# Mutating a nanobody against a Bacillota acetyl-CoA carboxylase

Target, an acetyl-CoA carboxylase from Bacillota (possibly a single domain): MDKAWNKENESEKICERIKRYFTNRWRTRYWVSVVYYEPEHGYNLFLNIQPRNAYSRSIPIARLADCDYSELLDIITDVRQTYHFTLNYLNFPDDQVRKMRRNFR

Starting nanobody (VHH): QLQLVESGGGLVQAGGSLRLSCTASGSSFQMGWFRQGPGKEREFVASIRWYSGTTYYADSVKGRFTISRDNAKNTLYLQMNSLKSEDTAVYYCAAERRTPSGRFYAHWGKGTRVTVSS

Predicted complex (target, then binder):
Amino acid sequence: MDKAWNKENESEKICERIKRYFTNRWRTRYWVSVVYYEPEHGYNLFLNIQPRNAYSRSIPIARLADCDYSELLDIITDVRQTYHFTLNYLNFPDDQVRKMRRNFR
Amino acid sequence: QLQLVESGGGLVQAGGSLRLSCTASGSSFQMGWFRQGPGKEREFVASIRWYSGTTYYADSVKGRFTISRDNAKNTLYLQMNSLKSEDTAVYYCAAERRTPSGRFYAHWGKGTRVTVSS
């Protein structure tokens, strides 16, 4: 069995990409979008950056093909030990959104 | 601060079984068991990802030991079967921590002693 990504390695890559773009600038909002992508049976993650009075910028930080829900939870848990961003969930079934919000406040 | 408390160690005859438990005060990305035998360095035994349940084992214990967890109780288990004298060691529960500078097993219990007699 061959996965395009490695959970331990991918968390490291995600943190490195966030580090490149997260400068903690004054009056700037940062949050992470977690997008379910059915054709690949997985998730895409984006870092959103929005300076005050400006449009947001979305930076792709992960493409997790063939990634089940519990593997996603492990990755998010690992990343949030370093970067505790607000999470936004897109294209998730409603029951999974509720579970995600309980796990990651 | 994450705290880990092991239990379940004891004296057992070769070929016997024991189950170790480790209660954690919180969750972690990855938890595991290490052991230190007499006159030896601490060595990896087994680990498990908290949500997916993906497991990893040292070659010396594969097929004999089973790691598991109960997320509702924040408890990690190690079922040890077909015990051998070389399994005699103090067994430590450990939890991995990630920081911007790296990842390592940062949280350790005090250990529980397992003695396997012939």
């Amino acid at each position: 069995m061959d996965k395009a990504w490695n959970k331990e390695n991918e968390s490291e890559k995600i943190c490195e990409r966030i580090k490149r773009y997260f400068t903690n600038r004054w009056r700037t909002r940062y949050w992470v979008s977690v997008v379910y992508y059915e054709p690949e049976h997985g998730y895409n993650l984006f870092l959103n950056i929005q300076p005050r009075n400006a449009y947001s910028r979305s930076i792709p930080i992960a493409r997790l093909a063939d990634c089940d829900y519990s593997e996603l939870l492990d990755i998010i848990t690992d990343v949030r030990q370093t970067y505790h961003f607000t999470l936004n969930y897109l294209n998730f079934p409603d029951d999974q959104v509720r579970k995600m919000r309980r796990n990651f406040r | 601060q994450l705290q880990l408390v092991e239990s379940g160690g004891g004296l057992v005859q070769a070929g016997g079984s024991l189950r170790l438990s480790c209660t954690a005060s919180g969750s972690s990305f990855q938890m595991g068991w290490f052991r230190q035998g007499p006159g030896k360095e601490r060595e990896f035994v087994a680990s498990i990802r908290w949500y997916s349940g993906t497991t990893y084992y040292a070659d010396s214990v594969k097929g004999r030991f089973t790691i598991s967890r109960d997320n509702a109780k924040n408890t990690l288990y190690l079922q040890m079967n077909s015990l051998k004298s070389e399994d005699t060691a103090v067994y430590y529960c450990a939890a991995e921590r990630r920081t911007p500078s790296g990842r390592f097993y940062a949280h350790w219990g005090k250990g529980t002693r397992v003695t396997v007699s012939s």

The site is mostly helical and rich in acidic residues. One stretch of the target presents Glu8, Ser11 and Glu12, and another runs from Ser70 through Asp74 and Asp78 to Thr82. In the starting design, binder Tyr51 and Ser52 sit around target Asp74, binder Arg98 and Arg103 form salt bridges with Asp78, and binder Phe29 lies against both aspartates. Binder Pro100 rests on target Thr82.

Numbering runs sequentially along each chain and follows no antibody scheme. Each round mutates the best design so far, called the reference, and is judged against it. All structures and outcomes here come from computation, with nothing measured in an experiment.

## Round 1: Arg98→Gln

With Arg98→Gln, the nanobody is predicted to bind much more weakly. Arg98 lies against target Ser11, Glu12 and Asp78, pairs with the charge of Asp78 and hydrogen-bonds through its backbone to Gln81. The variant cannot be placed reliably on the target. A neutral, polar glutamine may be a poor substitute in these surroundings, though that does not show that the position requires a charge.

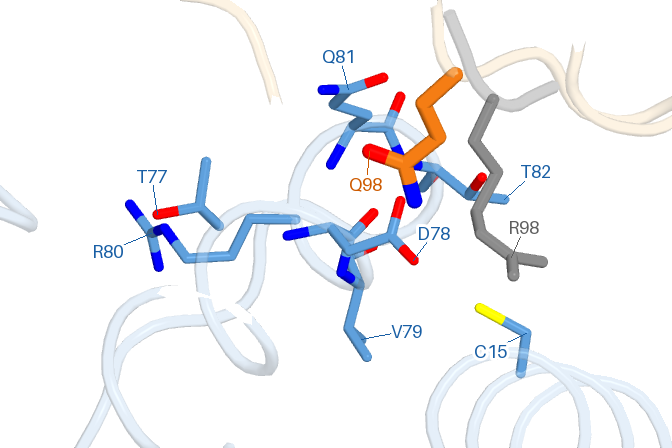
Arg98→Gln laid onto the reference pose, with the old side chain gray, the new one orange and target residues, including Asp78 and Gln81, blue. The close-ups each come from a single predicted structure, whose polar contacts are dashed; the text follows the consensus of the predictions, so the two can differ.

## Round 2: Phe29→Tyr, Tyr51→Phe, Arg103→Lys, Ala106→Asp

These four mutations are computed to be strongly unfavorable, and no dependable pose emerges. Three look conservative, yet each alters a residue touching target Asp74 or Asp78: position 29 gains a hydroxyl, 51 loses one and 103 gets a shorter cation. Ala106 has no lasting contact. The blame cannot be divided among them.

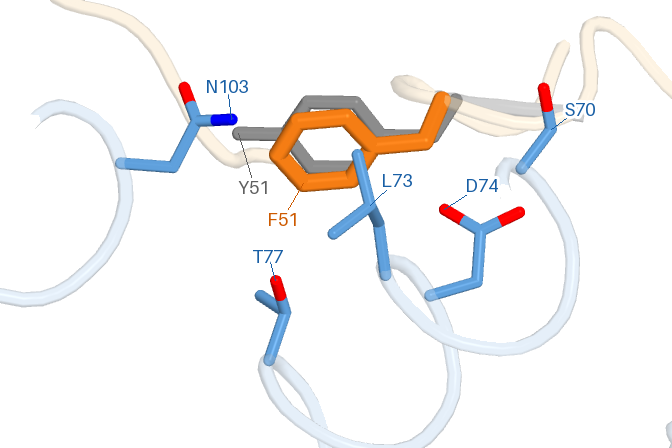
Tyr51→Phe beside target Ser70, Leu73 and Asp74.

## Round 3: Phe29→Tyr, Trp50→Val, Tyr51→Ile, Arg97→Gln

This combination is predicted to bind far more weakly. Isoleucine removes the ring that lies on target Ser70, Leu73 and Asp74, whereas binder Trp50 and Arg97 only graze Asp74 and Gln81, respectively. That makes position 51 a plausible suspect, but it is not isolated, and the variant's placement is uncertain.

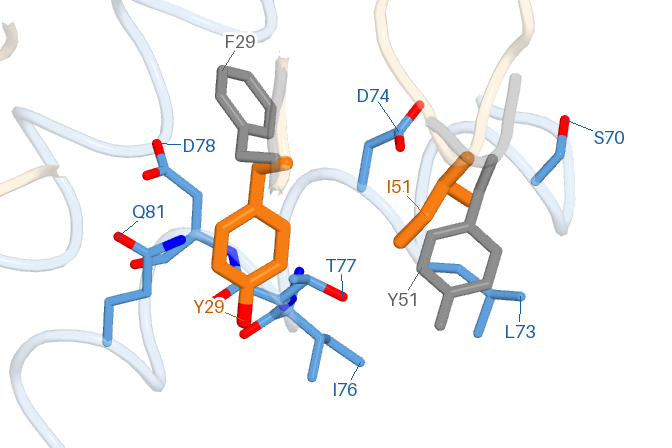
Tyr51→Ile and Phe29→Tyr laid onto the reference pose near target Leu73, Asp74 and Asp78.

## Round 4: Phe29→Tyr, Trp50→Val, Glu96→Lys, Arg103→Lys

The computed effect of this set is strongly unfavorable. Binder Glu96 only brushes target Gln81, and a lysine there might seem suited to an acidic site. However, the set also alters the ring and one of the arginines that meet target Asp78, and no convincing complex results. Extra positive charge is not enough here.

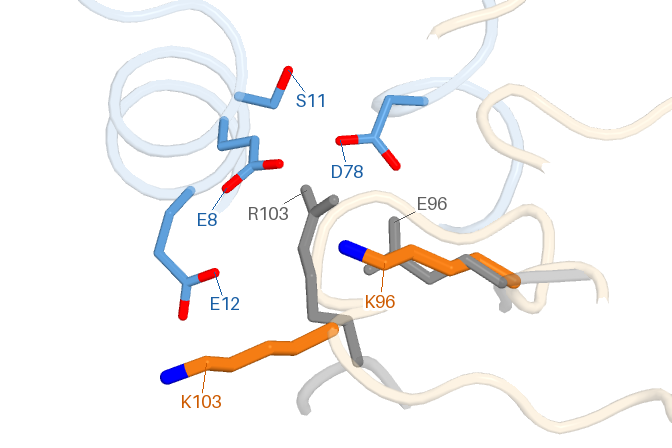
Arg103→Lys and Glu96→Lys laid onto the reference pose, with target Glu8, Glu12 and Asp78.

## Round 5: Tyr51→Phe, Glu96→Leu, Phe104→Arg, Ala106→Asp

This variant is predicted to bind more weakly. Binder Phe104 and Ala106 have no consistent target contact and Glu96 has little, so the most direct interface change is the lost hydroxyl of Tyr51. Without a trustworthy pose, indirect effects on loop shape remain just as possible.

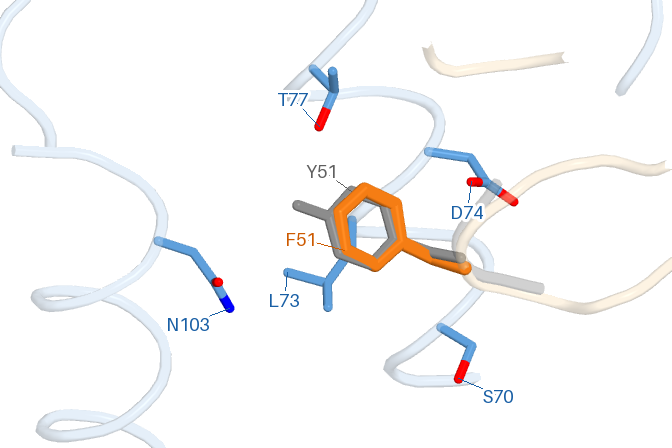
Tyr51→Phe with target Leu73, Asp74, Thr77 and Asn103.

## Round 6: Phe29→Glu, Trp50→His, Ser52→Thr, Arg98→Phe

Together these mutations are computed to be highly unfavorable. Glu29 brings a negative charge to a position that touches target Asp74 and Asp78, while Phe98 cannot keep the salt bridge to Asp78. Thr52 adds a methyl beside a hydrogen bond to Asp74. Charge repulsion is a reasonable guess, although the new contacts cannot be determined.

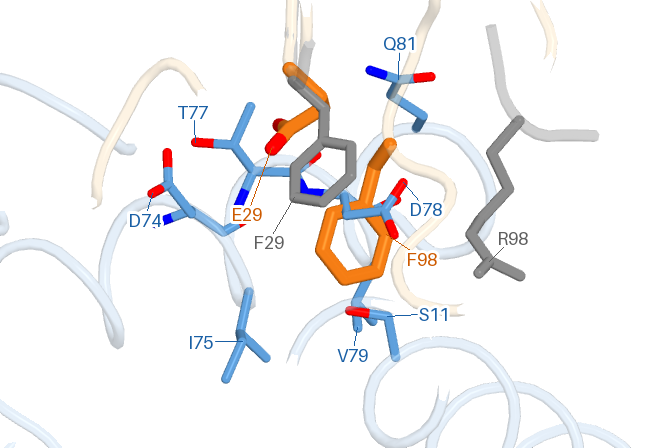
Arg98→Phe and Phe29→Glu laid onto the reference pose near target Ser11, Asp74 and Asp78.

## Round 7: Phe29→Leu, Tyr51→Phe, Arg103→Thr, Tyr105→Glu

Much weaker binding is predicted for this set, with no settled pose. Threonine cannot reproduce the salt bridge from binder Arg103 to target Asp78, and both rings lying on Asp74 are altered. Position 105 has no regular contact, but glutamate there makes the binder more negative, which may add to the cost.

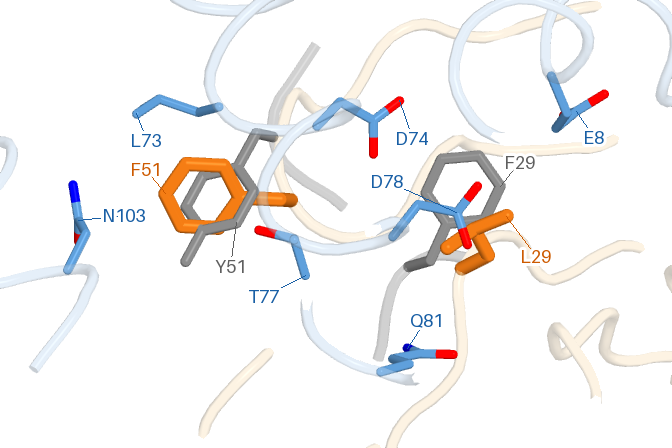
Tyr51→Phe and Phe29→Leu beside target Leu73, Asp74 and Asp78.

## Round 8: Tyr51→Asn

Tyr51→Asn alone is computed to be strongly unfavorable. The tyrosine covers target Ser70, Leu73 and Asp74, and its backbone hydrogen-bonds to Asp74. Asparagine retains those backbone atoms, yet the variant has no well-defined position on the target. This suggests that the large side chain itself matters.

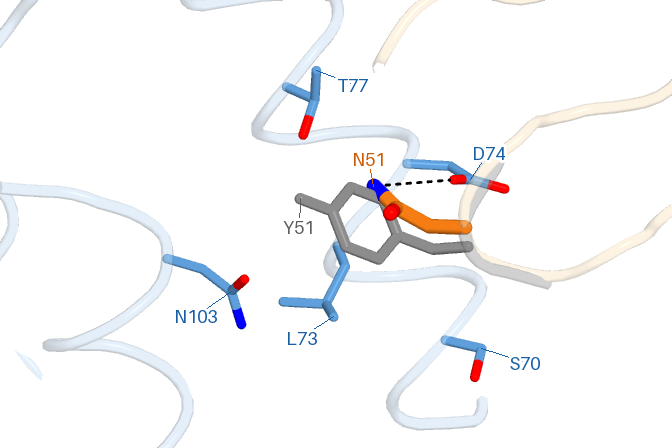
Tyr51→Asn next to target Ser70, Leu73 and Asp74.

## Round 9: Ser28→Gly, Glu96→Pro, Arg98→Val, Arg103→Leu

This variant is predicted to bind more tightly and becomes the reference, carrying all four mutations forward. Both original salt bridges to target Asp78 disappear. Val98 still fits against target Ser11, Glu12 and Asp78, and its backbone now hydrogen-bonds to Thr82 as well as Gln81. Binder Gly28, Pro96 and Leu103 touch the target only lightly.

The pose also shifts. Binder Phe29 leaves the two aspartates and Pro100 leaves target Thr82, while the unmutated binder Arg49 gains a salt bridge to Asp78, leans on Asp74 and hydrogen-bonds to its backbone. Asp78 thus has a new positive partner, which may explain why the old ones can go. No single mutation can take the credit.

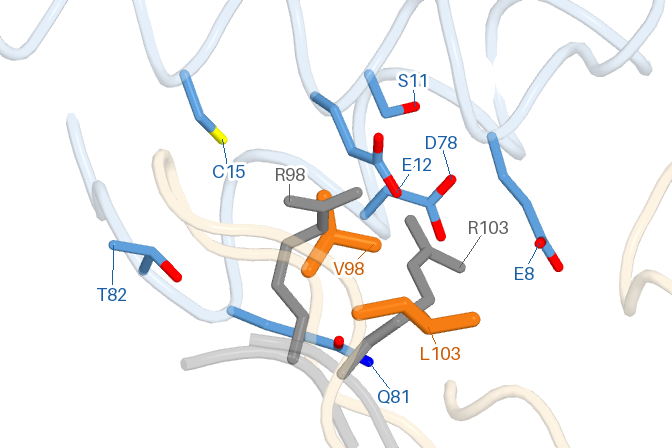
Arg98→Val and Arg103→Leu with target Glu8, Ser11, Glu12, Asp78 and Thr82.

## Round 10: Phe29→Lys

Phe29→Lys is computed to be favorable and joins the reference. In the shifted pose the phenylalanine only skims target Gln81, whereas lysine lies against Thr77. Two hydrogen bonds appear elsewhere, from binder Gln30 to target Asp74 and from binder Arg97 to the backbone of target Gln81. A flexible cation probably suits this acidic neighborhood better than an underused ring, although Lys29 forms no salt bridge.

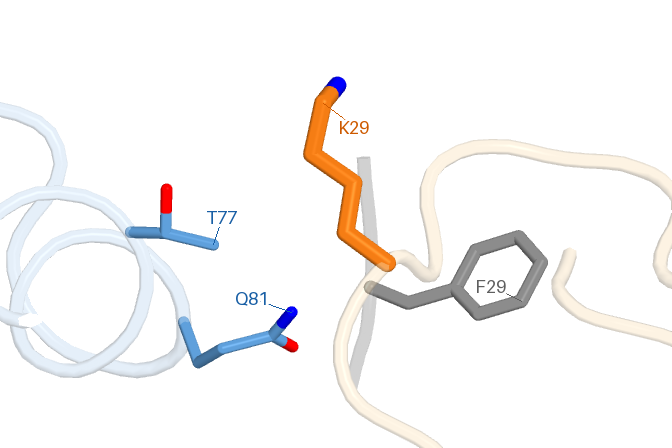
Phe29→Lys beside target Thr77 and Gln81.

## Round 11: Arg49→Gln

With Arg49→Gln, predicted binding is far weaker. The arginine rests on target Asp74 and supplies the salt bridge to Asp78. Glutamine is shorter and uncharged, and the variant finds no reliable pose, consistent with that ion pair anchoring the reference.

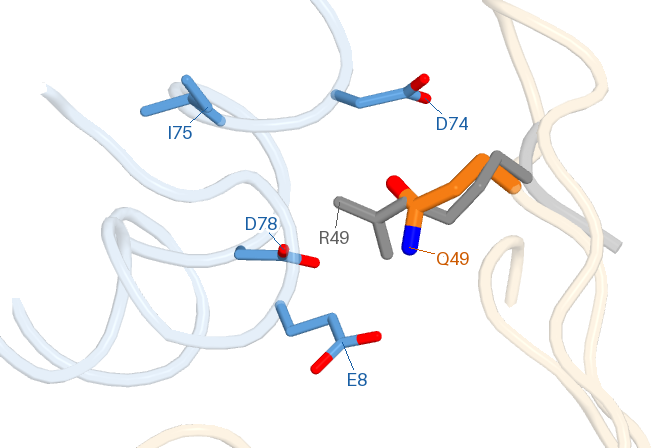
Arg49→Gln near target Glu8, Asp74, Ile75 and Asp78.

## Round 12: Arg97→Gln

Arg97→Gln is computed to be unfavorable. Glutamine keeps the hydrogen bond to the backbone of target Gln81 but loses the arginine's packing against that residue. Binder Gln30 also loses its bond to target Asp74. A new backbone hydrogen bond from binder Leu103 to target Glu12 apparently does not compensate.

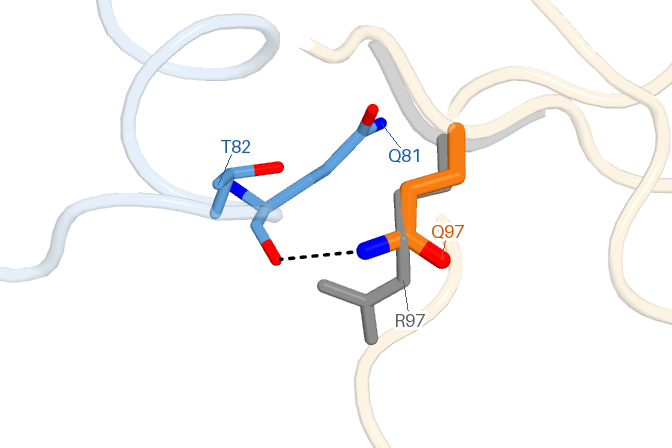
Arg97→Gln beside target Gln81 and Thr82.

## Round 13: Val98→Tyr

The Val98→Tyr variant is predicted to bind much more weakly. Yet tyrosine, like valine, meets target Ser11, Glu12 and Asp78 and keeps the backbone hydrogen bond to Thr82. Binder Leu103 even gains a backbone bond to target Glu12. The contacts do not explain the loss, though the ring may be too bulky for this spot.

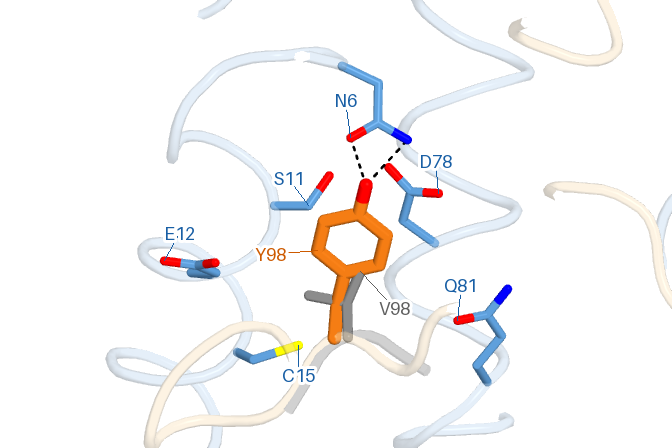
Val98→Tyr among target Ser11, Glu12, Cys15 and Asp78.

## Round 14: Lys29→Tyr, Tyr51→Ile, Val98→Arg, Leu103→Lys

These mutations are computed to be strongly unfavorable, leaving the pose unresolved. They remove the lysine on target Thr77 and the Tyr51 ring, which in this reference also reaches target Asn103 and Phe104. Returning positive charges to binder positions 98 and 103 does not rescue the set, and their individual effects are unknown.

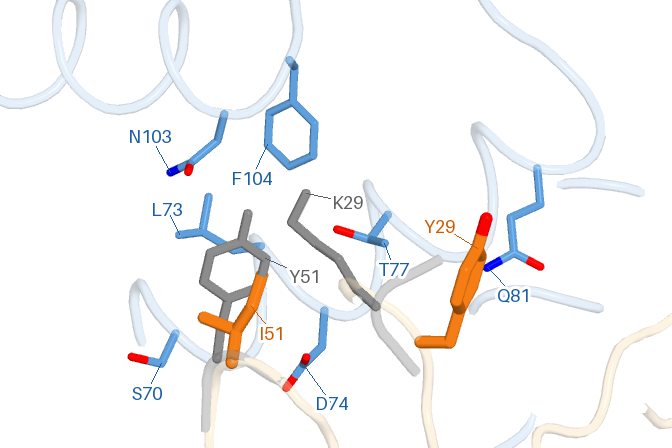
Tyr51→Ile and Lys29→Tyr with target Leu73, Asp74, Thr77 and Phe104.

## Round 15: Tyr51→Ile

On its own, Tyr51→Ile is predicted to weaken binding greatly. Tyrosine spans target Ser70, Leu73, Asp74, Asn103 and Phe104, and with isoleucine no credible complex is found. Since both polar asparagine and hydrophobic isoleucine fare badly, the patch seems to call for the reach and flat surface of a ring.

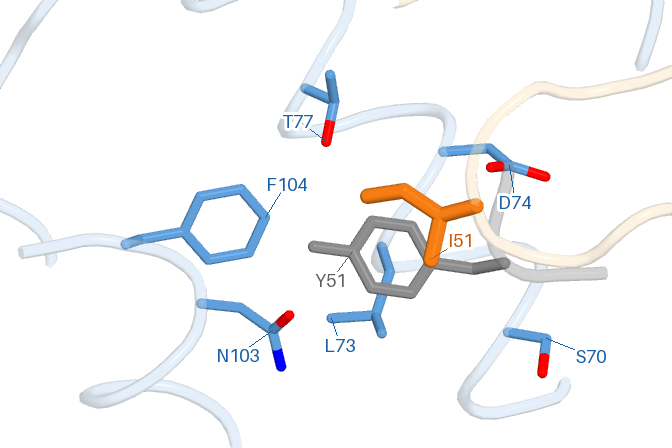
Tyr51→Ile beside target Ser70, Leu73, Asp74, Asn103 and Phe104.

## Round 16: Arg49→His, Ser52→Tyr, Pro100→Val, Gly102→Arg

This set is computed to be highly unfavorable. Histidine, short and mostly neutral, is unlikely to keep the salt bridge to target Asp78. Tyrosine puts a large ring where serine nestles against target Ser70 and Glu71 and hydrogen-bonds to Asp74. Binder Pro100, now against target Cys15, Lys19 and Tyr83, is also replaced, as is Gly102 at the edge of the interface. With the placement uncertain, any of these could contribute.

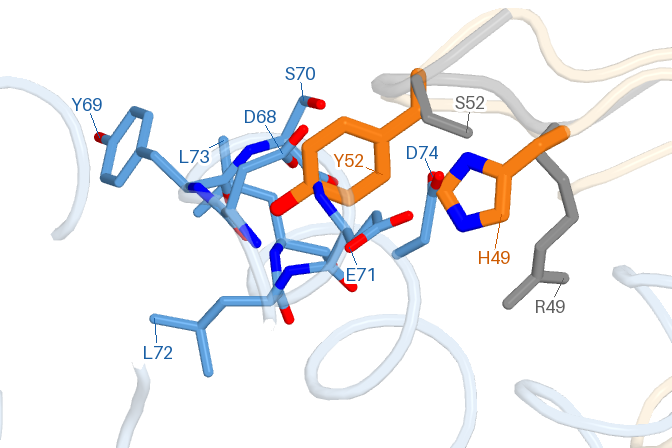
Ser52→Tyr and Arg49→His laid onto the reference pose near target Ser70, Glu71 and Asp74.

## Round 17: Arg49→Asn

Far weaker binding is predicted for Arg49→Asn, which yields no dependable pose. Asparagine has neither the length that lets arginine lie along target Asp74 nor the charge to pair with Asp78. Together with the glutamine result, this suggests that a neutral amide cannot do the job.

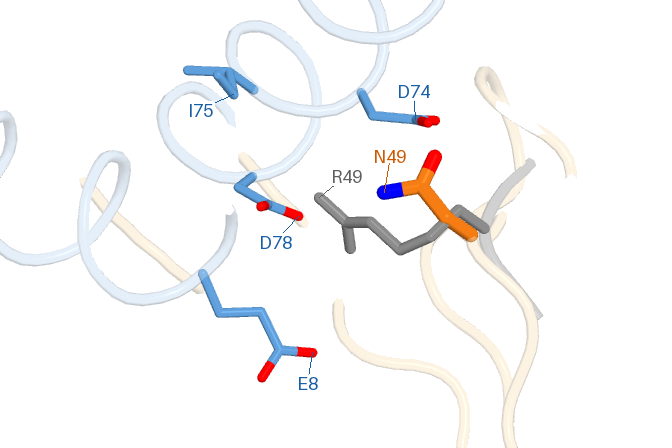
Arg49→Asn laid onto the reference pose near target Asp74, Ile75 and Asp78.

## Round 18: Arg97→Val

The Arg97→Val variant is predicted to bind more weakly. Valine's side chain cannot hydrogen-bond to the backbone of target Gln81 as arginine's does, and it only grazes Gln81 and Thr82. The backbone bond from binder Trp50 to target Asp74 is lost as well. As in round 12, a shorter residue here appears to loosen contacts elsewhere.

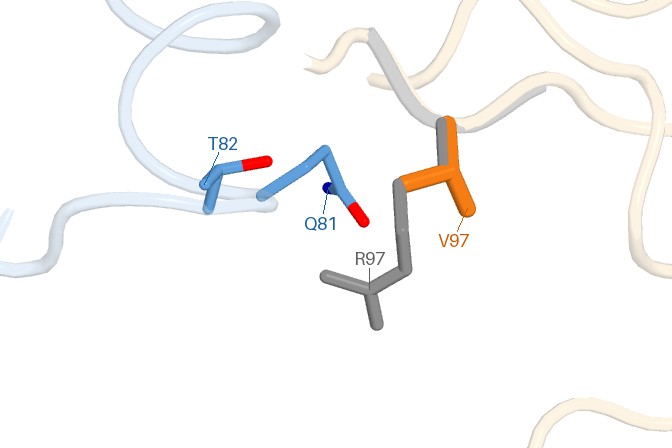
Arg97→Val next to target Gln81 and Thr82.

## Round 19: Arg49→Thr, Tyr51→Asn, Ser52→Ala, Thr99→Arg

The combination is computed to be strongly unfavorable. It strips a salt bridge, an aromatic ring and a hydrogen-bonding hydroxyl from the binder residues around target Asp74 and Asp78. Arginine at 99, where threonine lightly touches target Glu12, Cys15 and Thr82, does not make up for this, and the binder cannot be positioned with confidence.

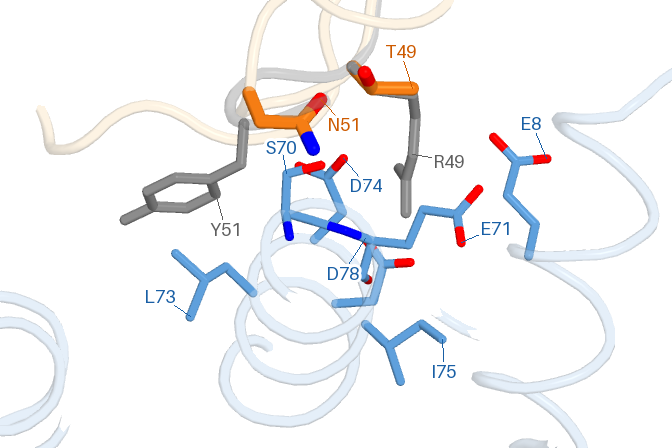
Tyr51→Asn and Arg49→Thr laid onto the reference pose, with target Ser70, Leu73, Asp74 and Asp78.

## The resulting design

The best design overall is the reference from round 10: QLQLVESGGGLVQAGGSLRLSCTASGSGKQMGWFRQGPGKEREFVASIRWYSGTTYYADSVKGRFTISRDNAKNTLYLQMNSLKSEDTAVYYCAAPRVTPSGLFYAHWGKGTRVTVSS

It carries Ser28→Gly, Phe29→Lys, Glu96→Pro, Arg98→Val and Arg103→Leu. It is predicted to bind much more tightly than the starting nanobody, and its interface is modelled with moderate confidence.

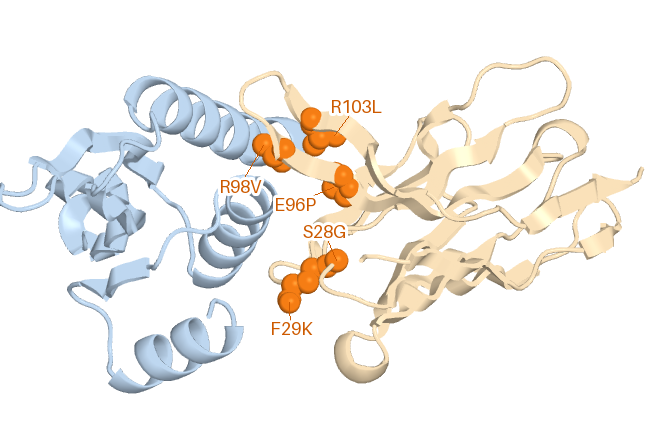
The whole final complex, with the target pale blue, the binder pale orange and the side chains that differ from the start as orange spheres.

## What this target wants from a binder

The predictions favor a binder organized around target Asp74 and Asp78. In the final pose, binder position 49 needs a long cation, arginine, to pair with Asp78. Position 51 favors tyrosine, spread over the patch around target Leu73 and Phe104; phenylalanine appears only in unfavorable combinations, so the hydroxyl's role remains open. Binder Gln30, the small Ser52 and the backbone of residues 50 to 52 surround Asp74 with hydrogen bonds.

Further along the site, the predictions favor lysine at binder position 29 against target Thr77, arginine at 97 against Gln81, and a compact valine at 98 between Ser11, Glu12 and Asp78. Binder Pro100 covers target Cys15, Lys19 and Tyr83, though its contribution is never isolated.

They disfavor neutral replacements for binder Arg49, nonaromatic residues at 51, shorter side chains at 97 and a bulky ring at 98. Every set that adds an acidic residue also fares poorly, but adding positive charge is no guarantee of a gain. On this acidic surface, where a cation sits appears to matter more than how many the binder carries.